Biochemist: The target is a prealbumin-like fold domain-containing protein from Emticicia.

Target sequence: MLVTLLACSSQTITPDVGSLDLKVTIGPLCPVEPCNKTTDDIRKVYEAYTFTVKEAKTGKVVLEKTLAYNGTNGVLKSTDMSVGEYELDFTPKSFFTKQGFPRPFTIEKNKTTQLEIAIDTGIR

Starting minibinder: GYGEFEEGTLEYYLNIFNAAVYAGGDIKSLEEIDEKLDKLLEKKNVSEKEYNKYADEISDIVMKKMPKKYLKKISKKKLKEKFRDALKKYKKNQ

Here is the predicted structure of the unmutated complex.
Amino acid sequence: MLVTLLACSSQTITPDVGSLDLKVTIGPLCPVEPCNKTTDDIRKVYEAYTFTVKEAKTGKVVLEKTLAYNGTNGVLKSTDMSVGEYELDFTPKSFFTKQGFPRPFTIEKNKTTQLEIAIDTGIR
Amino acid sequence: GYGEFEEGTLEYYLNIFNAAVYAGGDIKSLEEIDEKLDKLLEKKNVSEKEYNKYADEISDIVMKKMPKKYLKKISKKKLKEKFRDALKKYKKNQ
Repeated sequence: MLVTLLACSSQTITPDVGSLDLKVTIGPLCPVEPCNKTTDDIRKVYEAYTFTVKEAKTGKVVLEKTLAYNGTNGVLKSTDMSVGEYELDFTPKSFFTKQGFPRPFTIEKNKTTQLEIAIDTGIR
Repeated sequence: GYGEFEEGTLEYYLNIFNAAVYAGGDIKSLEEIDEKLDKLLEKKNVSEKEYNKYADEISDIVMKKMPKKYLKKISKKKLKEKFRDALKKYKKNQ
């Protein structure tokens, strides 16, 4: 009874990759409430931002992408990222958005790294 | 709304610029000003000539990038003076 060799051949080998799920808020967009900007007005603000992901050790750019807007916040997703250490950055920067960038993060095998970024416009 | 910041401060003028830019201007121009500010504010000591130079350069960006409807009552000379004074004030409190 030596059929166990066929059972071992069914072992799944998965690549050492993970995913990034980025959520971005940009605001305030109006100096007073209520803010009368349309969804399209807000979408144009989000789409003006470009996020860059670099491998921390090499500086290799693995992602450079403008934000999409889902009606509530900016979103950016990336799959099949090699396990390792990365830096997140974005443009444009302003006087009010100087803290915490480039931002380090880690991609782990079979996990989604979730990052939340708040971009302060300085509008008050 | 621009009352959260005191008039004459760097934050006051940048708040106005940012609000106008986010309302329909060139959002990428935010970084042009930020790069100038970073260079100035990293210096331990800033000469009068340097304040004038940076104020002039920032004012050029504002005059070029601001939606024209916000520019109709201000000269570049007056804008430069406001930025120069605001930069000095900010640096002293840094």

Structural biologist: Every structure and every verdict on binding here comes from prediction, not measurement.

Biochemist: Is the Y22W variant predicted to be the better binder?

Structural biologist: No, it is predicted to be far worse. Y22, in the binder's first helix, lies against the target's L29, V45, Y49, T121 and I123 and hydrogen-bonds to Y49. Tryptophan keeps most of those neighbors and reaches I26, but loses L29 and the hydrogen bond. The binder's N15 also loses its bond to the target's R124 backbone. The larger ring probably fits poorly, and it has no hydroxyl to offer.

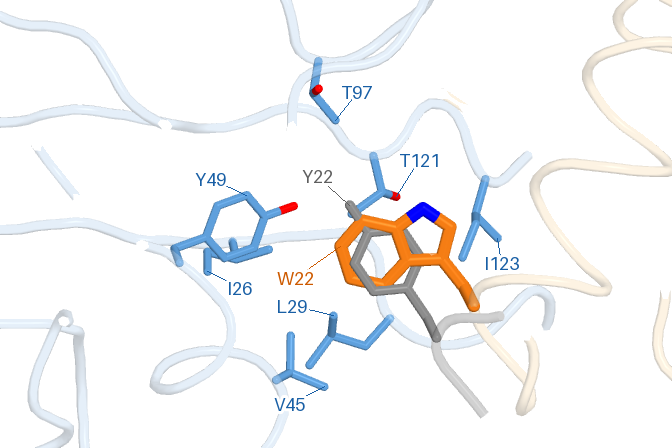
Y22W beside target residues I26, L29, V45, Y49, T121 and I123, with the old side chain gray, the new one orange and the target's residues blue. Dashes in these pictures mark polar contacts in a single prediction; only those that persist from model to model count as bonds in the text.

Biochemist: Is D34G a stronger binder than the working design, still our starting sequence?

Structural biologist: No, the prediction is weaker. From the second helix, D34 rests against the target's K93 and S94, hydrogen-bonds to the F95 backbone and forms a salt bridge with K98. Glycine only grazes K93, and the binder's D38 loses its own bridge to K98. The carboxylate seems to anchor this target loop, and glycine may also loosen the helix.

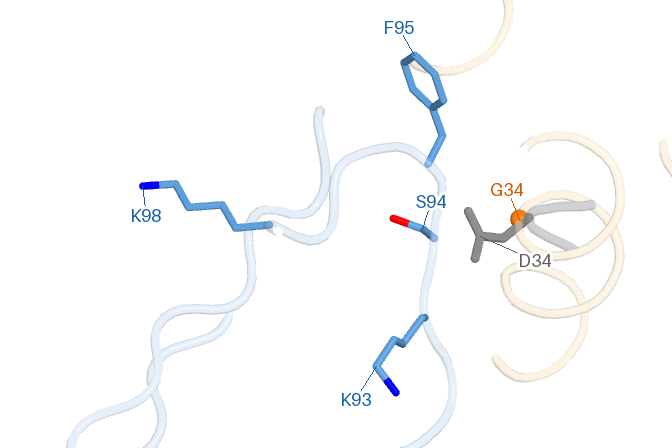
D34G with target residues K93, S94, F95 and K98.

Biochemist: What would you anticipate from E4Q?

Structural biologist: Essentially no change in predicted binding. E4, in the binder's opening loop, forms a salt bridge with the target's R124. Glutamine gives up the charge but stays in contact, so that bridge appears dispensable.

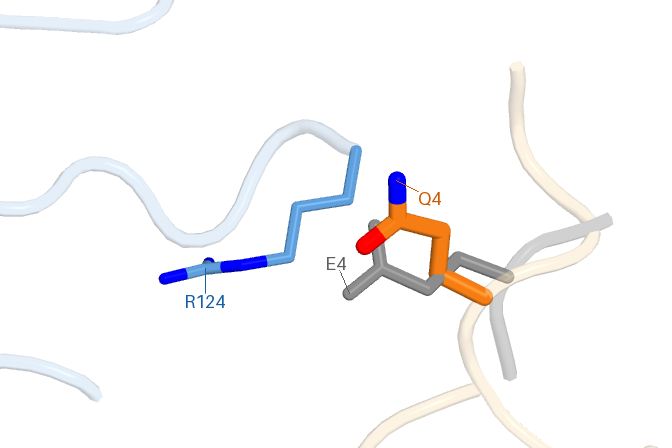
E4Q with the target's R124.

Biochemist: How does I16A compare with the working design?

Structural biologist: It probably matches it in the prediction. Position 16 is in the first helix, but neither side chain makes lasting contact with the target, and alanine suits a helix well.

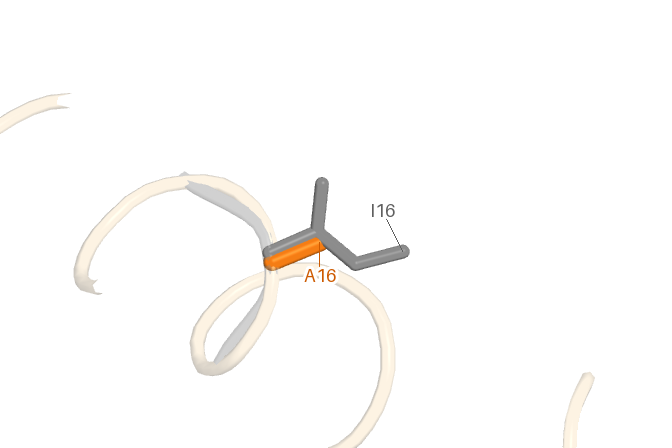
I16A, with no target residue close enough to be drawn.

Biochemist: Are Y22E, L41I and I58L together predicted to make a better binder?

Structural biologist: No, a far worse one, and the model cannot place it reliably on the target. Beforehand, L41 in the second helix only brushes the target's F95, and I58 in the third has no steady contact. I suspect the charge replacing Y22's ring among largely nonpolar neighbors, but this candidate cannot separate the substitutions.

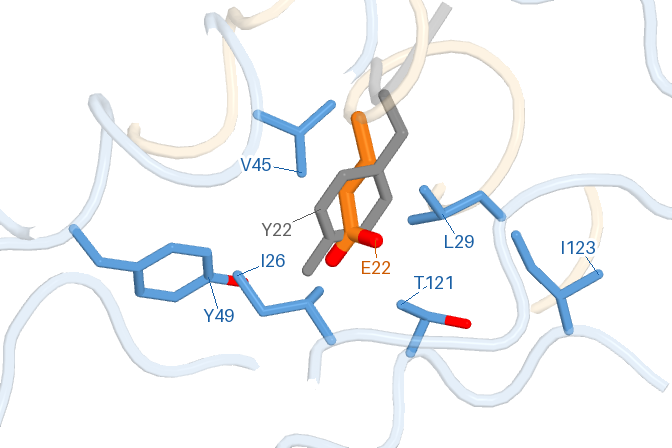
Y22E with target residues I26, L29, V45, Y49, T121 and I123.

Biochemist: Does K28I bind more strongly than the working design?

Structural biologist: No, it is predicted to be far weaker, again without a trustworthy binding arrangement. K28, in the second helix, hydrogen-bonds to the backbone of the target's A48, which an isoleucine side chain cannot do. That loss alone hardly explains so large a decline.

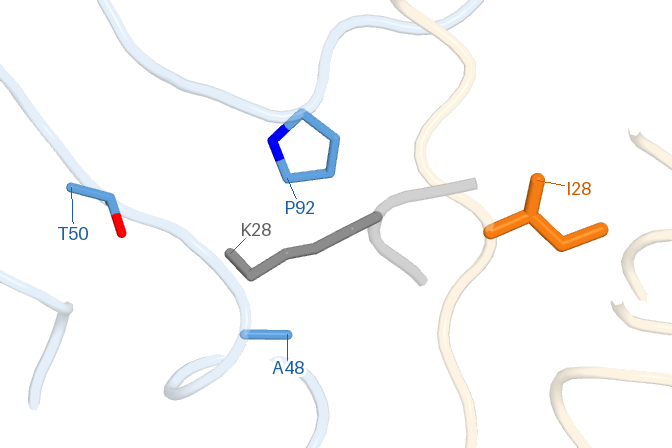
K28I near target residues A48, T50 and P92, with the variant laid onto the earlier design's pose.

Biochemist: What would you expect if we tried I27M?

Structural biologist: About the same predicted binding. I27, in the second helix, meets the target's V45, A48 and Y49. Methionine keeps A48 and Y49 while letting go of V45, so this patch seems to accept another nonpolar side chain of similar size.

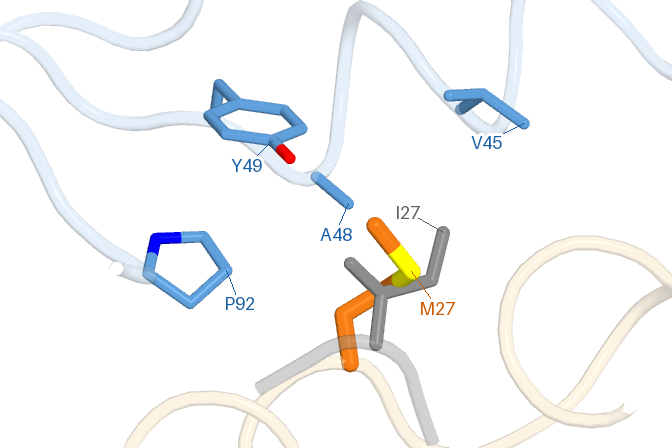
I27M with target residues V45, A48, Y49 and P92.

Biochemist: Evaluate the combination of L14D, E31T and L37V.

Structural biologist: It probably falls far short of the working design, and no reliable complex is predicted. L14, in the first helix, covers the target's F95 and F96. In the second helix, L37 also meets F95, while E31 touches P92 and hydrogen-bonds to the K93 backbone. Aspartate beside aromatic rings is a plausible culprit, but threonine and valine are both less suited to helices and could share the blame.

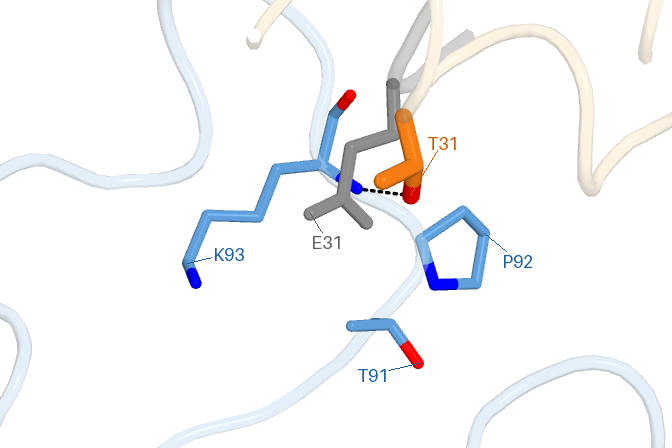
E31T with target residues T91, P92 and K93.

Biochemist: Is the F5Y variant predicted to be the better binder?

Structural biologist: Yes, predicted better. F5, in the opening loop, lies against the target's F96 and R124. Tyrosine keeps R124, eases away from F96 and gains a hydrogen bond to the G122 backbone. Its hydroxyl probably helps by finding a polar partner there. F5Y enters the working design.

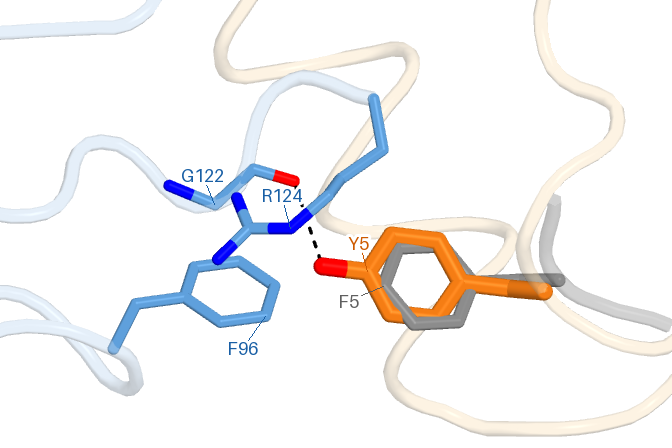
F5Y with target residues F96, G122 and R124.

Biochemist: Is Y90K stronger than this new working design?

Structural biologist: No, they are computed to be equivalent. Y90, in the fourth helix, touches the target's F95, and so does lysine, presumably through its hydrocarbon stretch. Meanwhile the binder's Y2 replaces E4 against the target's R124. A ring seems unnecessary at position 90, but we keep tyrosine.

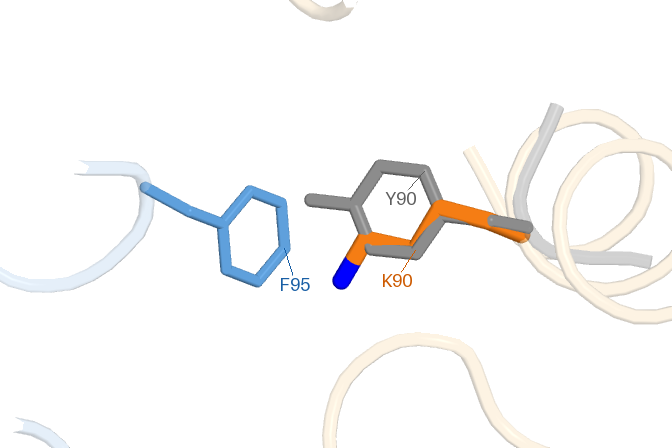
Y90K with the target's F95.

Biochemist: What do you anticipate from I16E, G25I and Y54F together?

Structural biologist: A large decline in predicted binding. Position 16 and position 54, in the third helix, make no steady target contact before or after. In the loop between the first two helices, I25 reaches the target's K44, which glycine does not. The binder's I27 gains the target's P92, but E31 loses its hydrogen bonds to the K93 backbone. The second helix may shift, though I cannot assign that to one substitution.

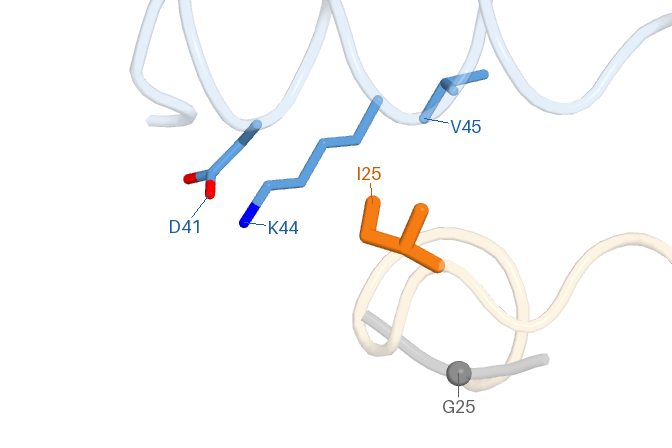
G25I near target residues D41, K44 and V45, with the old binder laid onto the new pose.

Biochemist: How does G25I fare by itself?

Structural biologist: It probably underperforms the working design, with a smaller predicted drop than the triple. I25 again touches the target's K44 and I27 gains P92, while E31 loses part of its hydrogen bonding to K93. In this setting, the added bulk seems to disturb more than it contributes. The gap between the candidates suggests that I16E, Y54F or both carry a further cost.

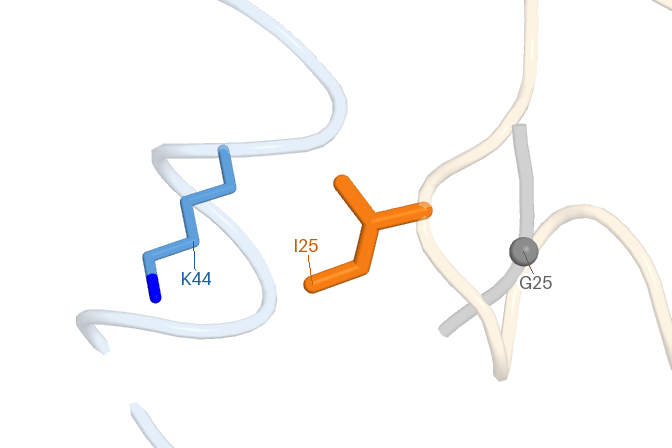
G25I with the target's K44.

Biochemist: Is L14R predicted to be the better binder?

Structural biologist: No, far worse by prediction. Arginine still reaches the target's F95 and F96, as leucine does, but the binder's L10 and E11 lose F95, and Y5 loses its bond to G122. Some new contacts appear elsewhere without compensating. A long, charged side chain probably disrupts the nonpolar seat for those rings.

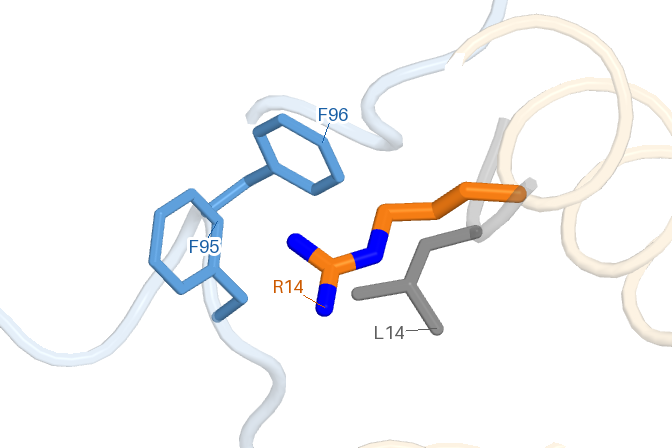
L14R with target residues F95 and F96.

Biochemist: Does L30A give a stronger binder than the working design?

Structural biologist: No, a far weaker one in the model. L30, in the second helix, presses against the target's S94, whereas alanine only skims K93 and S94. The effects spread: Y22 loses the target's L29, I27 trades A48 for P92, and Y5 loses its bond to G122. Leucine's bulk may set how the whole binder sits.

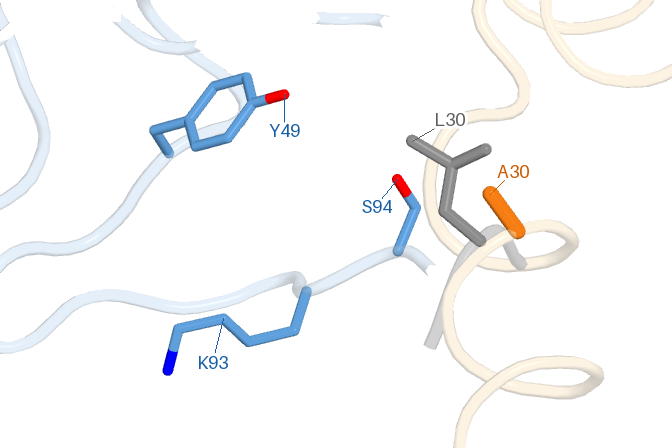
L30A with target residues Y49, K93 and S94.

Biochemist: What outcome would you anticipate for G25I, S29K and E31G together?

Structural biologist: A predicted improvement. I25 now touches the target's D41 as well as K44. Position 29, in the second helix, has no steady contact either way. E31 meets the target's T91 and P92 and bonds to the K93 backbone, while glycine only grazes that loop. Elsewhere, I27 gains P92, the binder's Y70 reaches P31 and V32, and L37 loses F95.

Since G25I alone is unfavorable, context matters. Removing the E31 side chain may let the binder settle in a way that suits I25, but neither E31G nor S29K is tested alone. All three are carried forward.

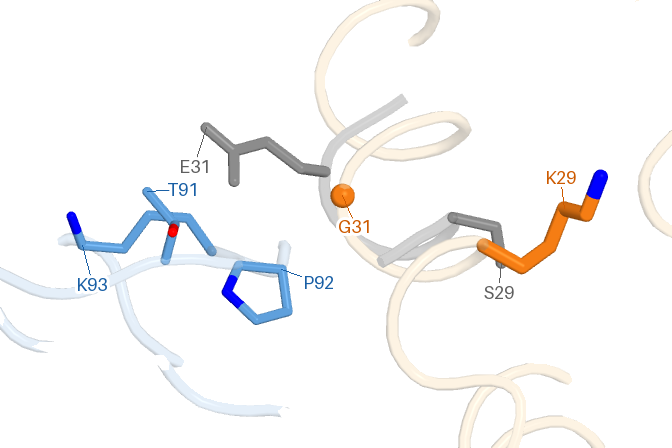
E31G and S29K with target residues T91, P92 and K93.

Biochemist: Evaluate Y22E alone against this working design.

Structural biologist: It probably underperforms, by a large predicted margin. Glutamate keeps I123 and the bond that position 22's backbone now makes to the target's K37. It loses L29, V45, T121 and the hydrogen bond to Y49. This supports the earlier suspicion that a carboxylate cannot replace the ring.

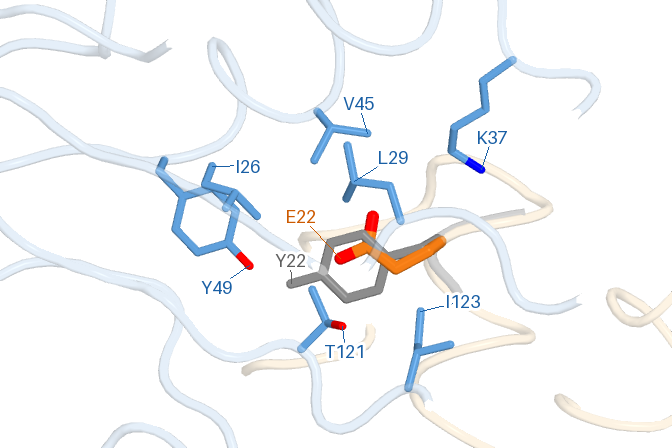
Y22E with target residues L29, K37, V45, Y49, T121 and I123.

Biochemist: And is Y22D predicted to be the better binder?

Structural biologist: No, it too is predicted far worse. Aspartate keeps L29 and I123 and even forms a salt bridge with the target's K37, but gives up V45, T121 and the bond to Y49. Taken with tryptophan and glutamate, this suggests the site needs tyrosine's particular shape and hydroxyl.

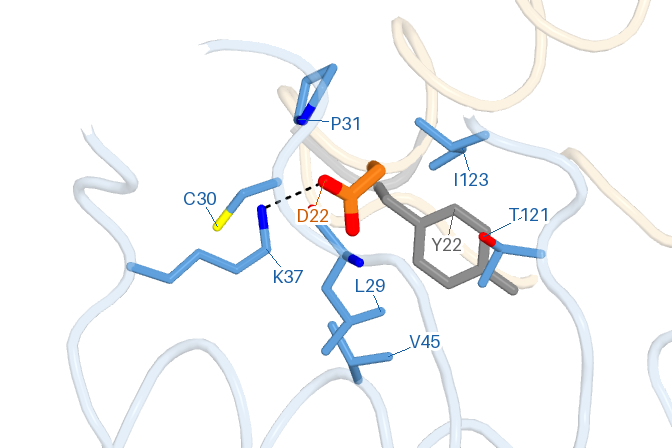
Y22D with target residues L29, K37, V45, T121 and I123.

Biochemist: Is the reversion Y5F stronger than the working design?

Structural biologist: No, it is computed to be weaker. Y5 here touches the target's F96, G122 and R124 and hydrogen-bonds to the G122 backbone. Phenylalanine keeps F96 and R124 but loses G122 entirely. The hydroxyl is thus favored in both sequence backgrounds, and Y5 stays.

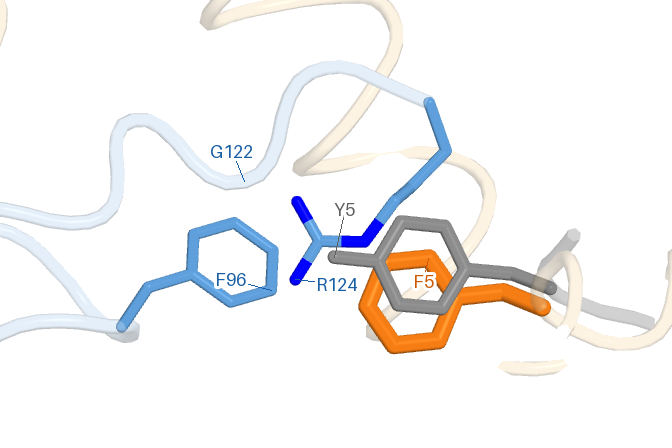
Y5F with target residues F96, G122 and R124.

Biochemist: What would you expect from Y70R?

Structural biologist: An improvement in predicted binding. Y70, in a binder loop, rests against the target's P31 and V32. Arginine instead hydrogen-bonds to the backbones of P31 and R124, its long side chain plausibly tying separate target loops together. The binder's A19 gains a backbone-to-backbone bond with T121, and N15 gains F96. There is a trade, since Y5 loses its bond to G122 and N15 its bond to R124. Y70R joins the working design.

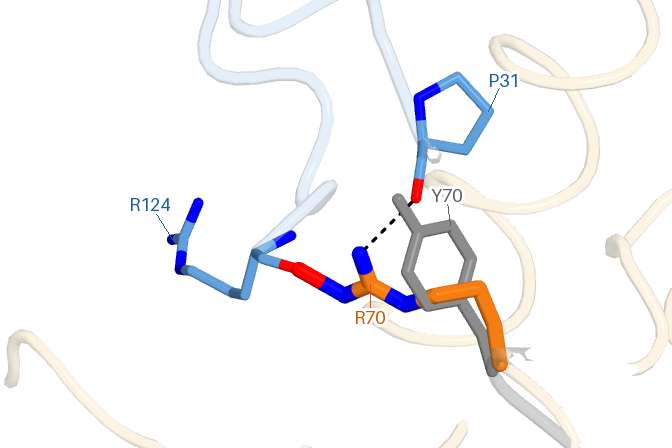
Y70R near target residues P31 and R124, with the old binder laid onto the new pose.

Biochemist: Which design is best overall?

Structural biologist: The one carrying F5Y, G25I, S29K, E31G and Y70R. It is predicted to bind far better than the start, with a confidently modelled interface.

Final sequence: GYGEYEEGTLEYYLNIFNAAVYAGIDIKKLGEIDEKLDKLLEKKNVSEKEYNKYADEISDIVMKKMPKKRLKKISKKKLKEKFRDALKKYKKNQ

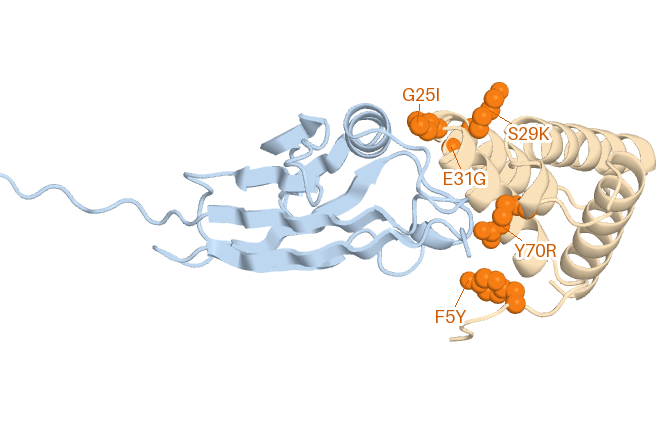
The whole final complex, with the target pale blue, the binder pale orange and the side chains that differ from the start as orange spheres.

Biochemist: So what does this target want from a binder?

Structural biologist: The predictions favor nonpolar cover for its F95 and F96, with leucine at binder position 14, and a nonpolar residue at 27 against its A48 and Y49. They favor tyrosine at 22, bonded to the target's Y49, and aspartate at 34, engaging the F95 backbone and K98. Arginine at 70 suits the backbone of the target's loops. Tyrosine beats phenylalanine at 5, although its hydrogen bond is absent from the final model. L30 and K28 are worth keeping, even though the final model shows no steady contact for either.

Positions 4 and 90 look more forgiving, and 16 accepts alanine. Isoleucine at 25 is favored only in the company of K29 and G31. The predictions argue against arginine at 14, acids or tryptophan at 22, isoleucine at 28, and stripping the side chains from 30 or 34.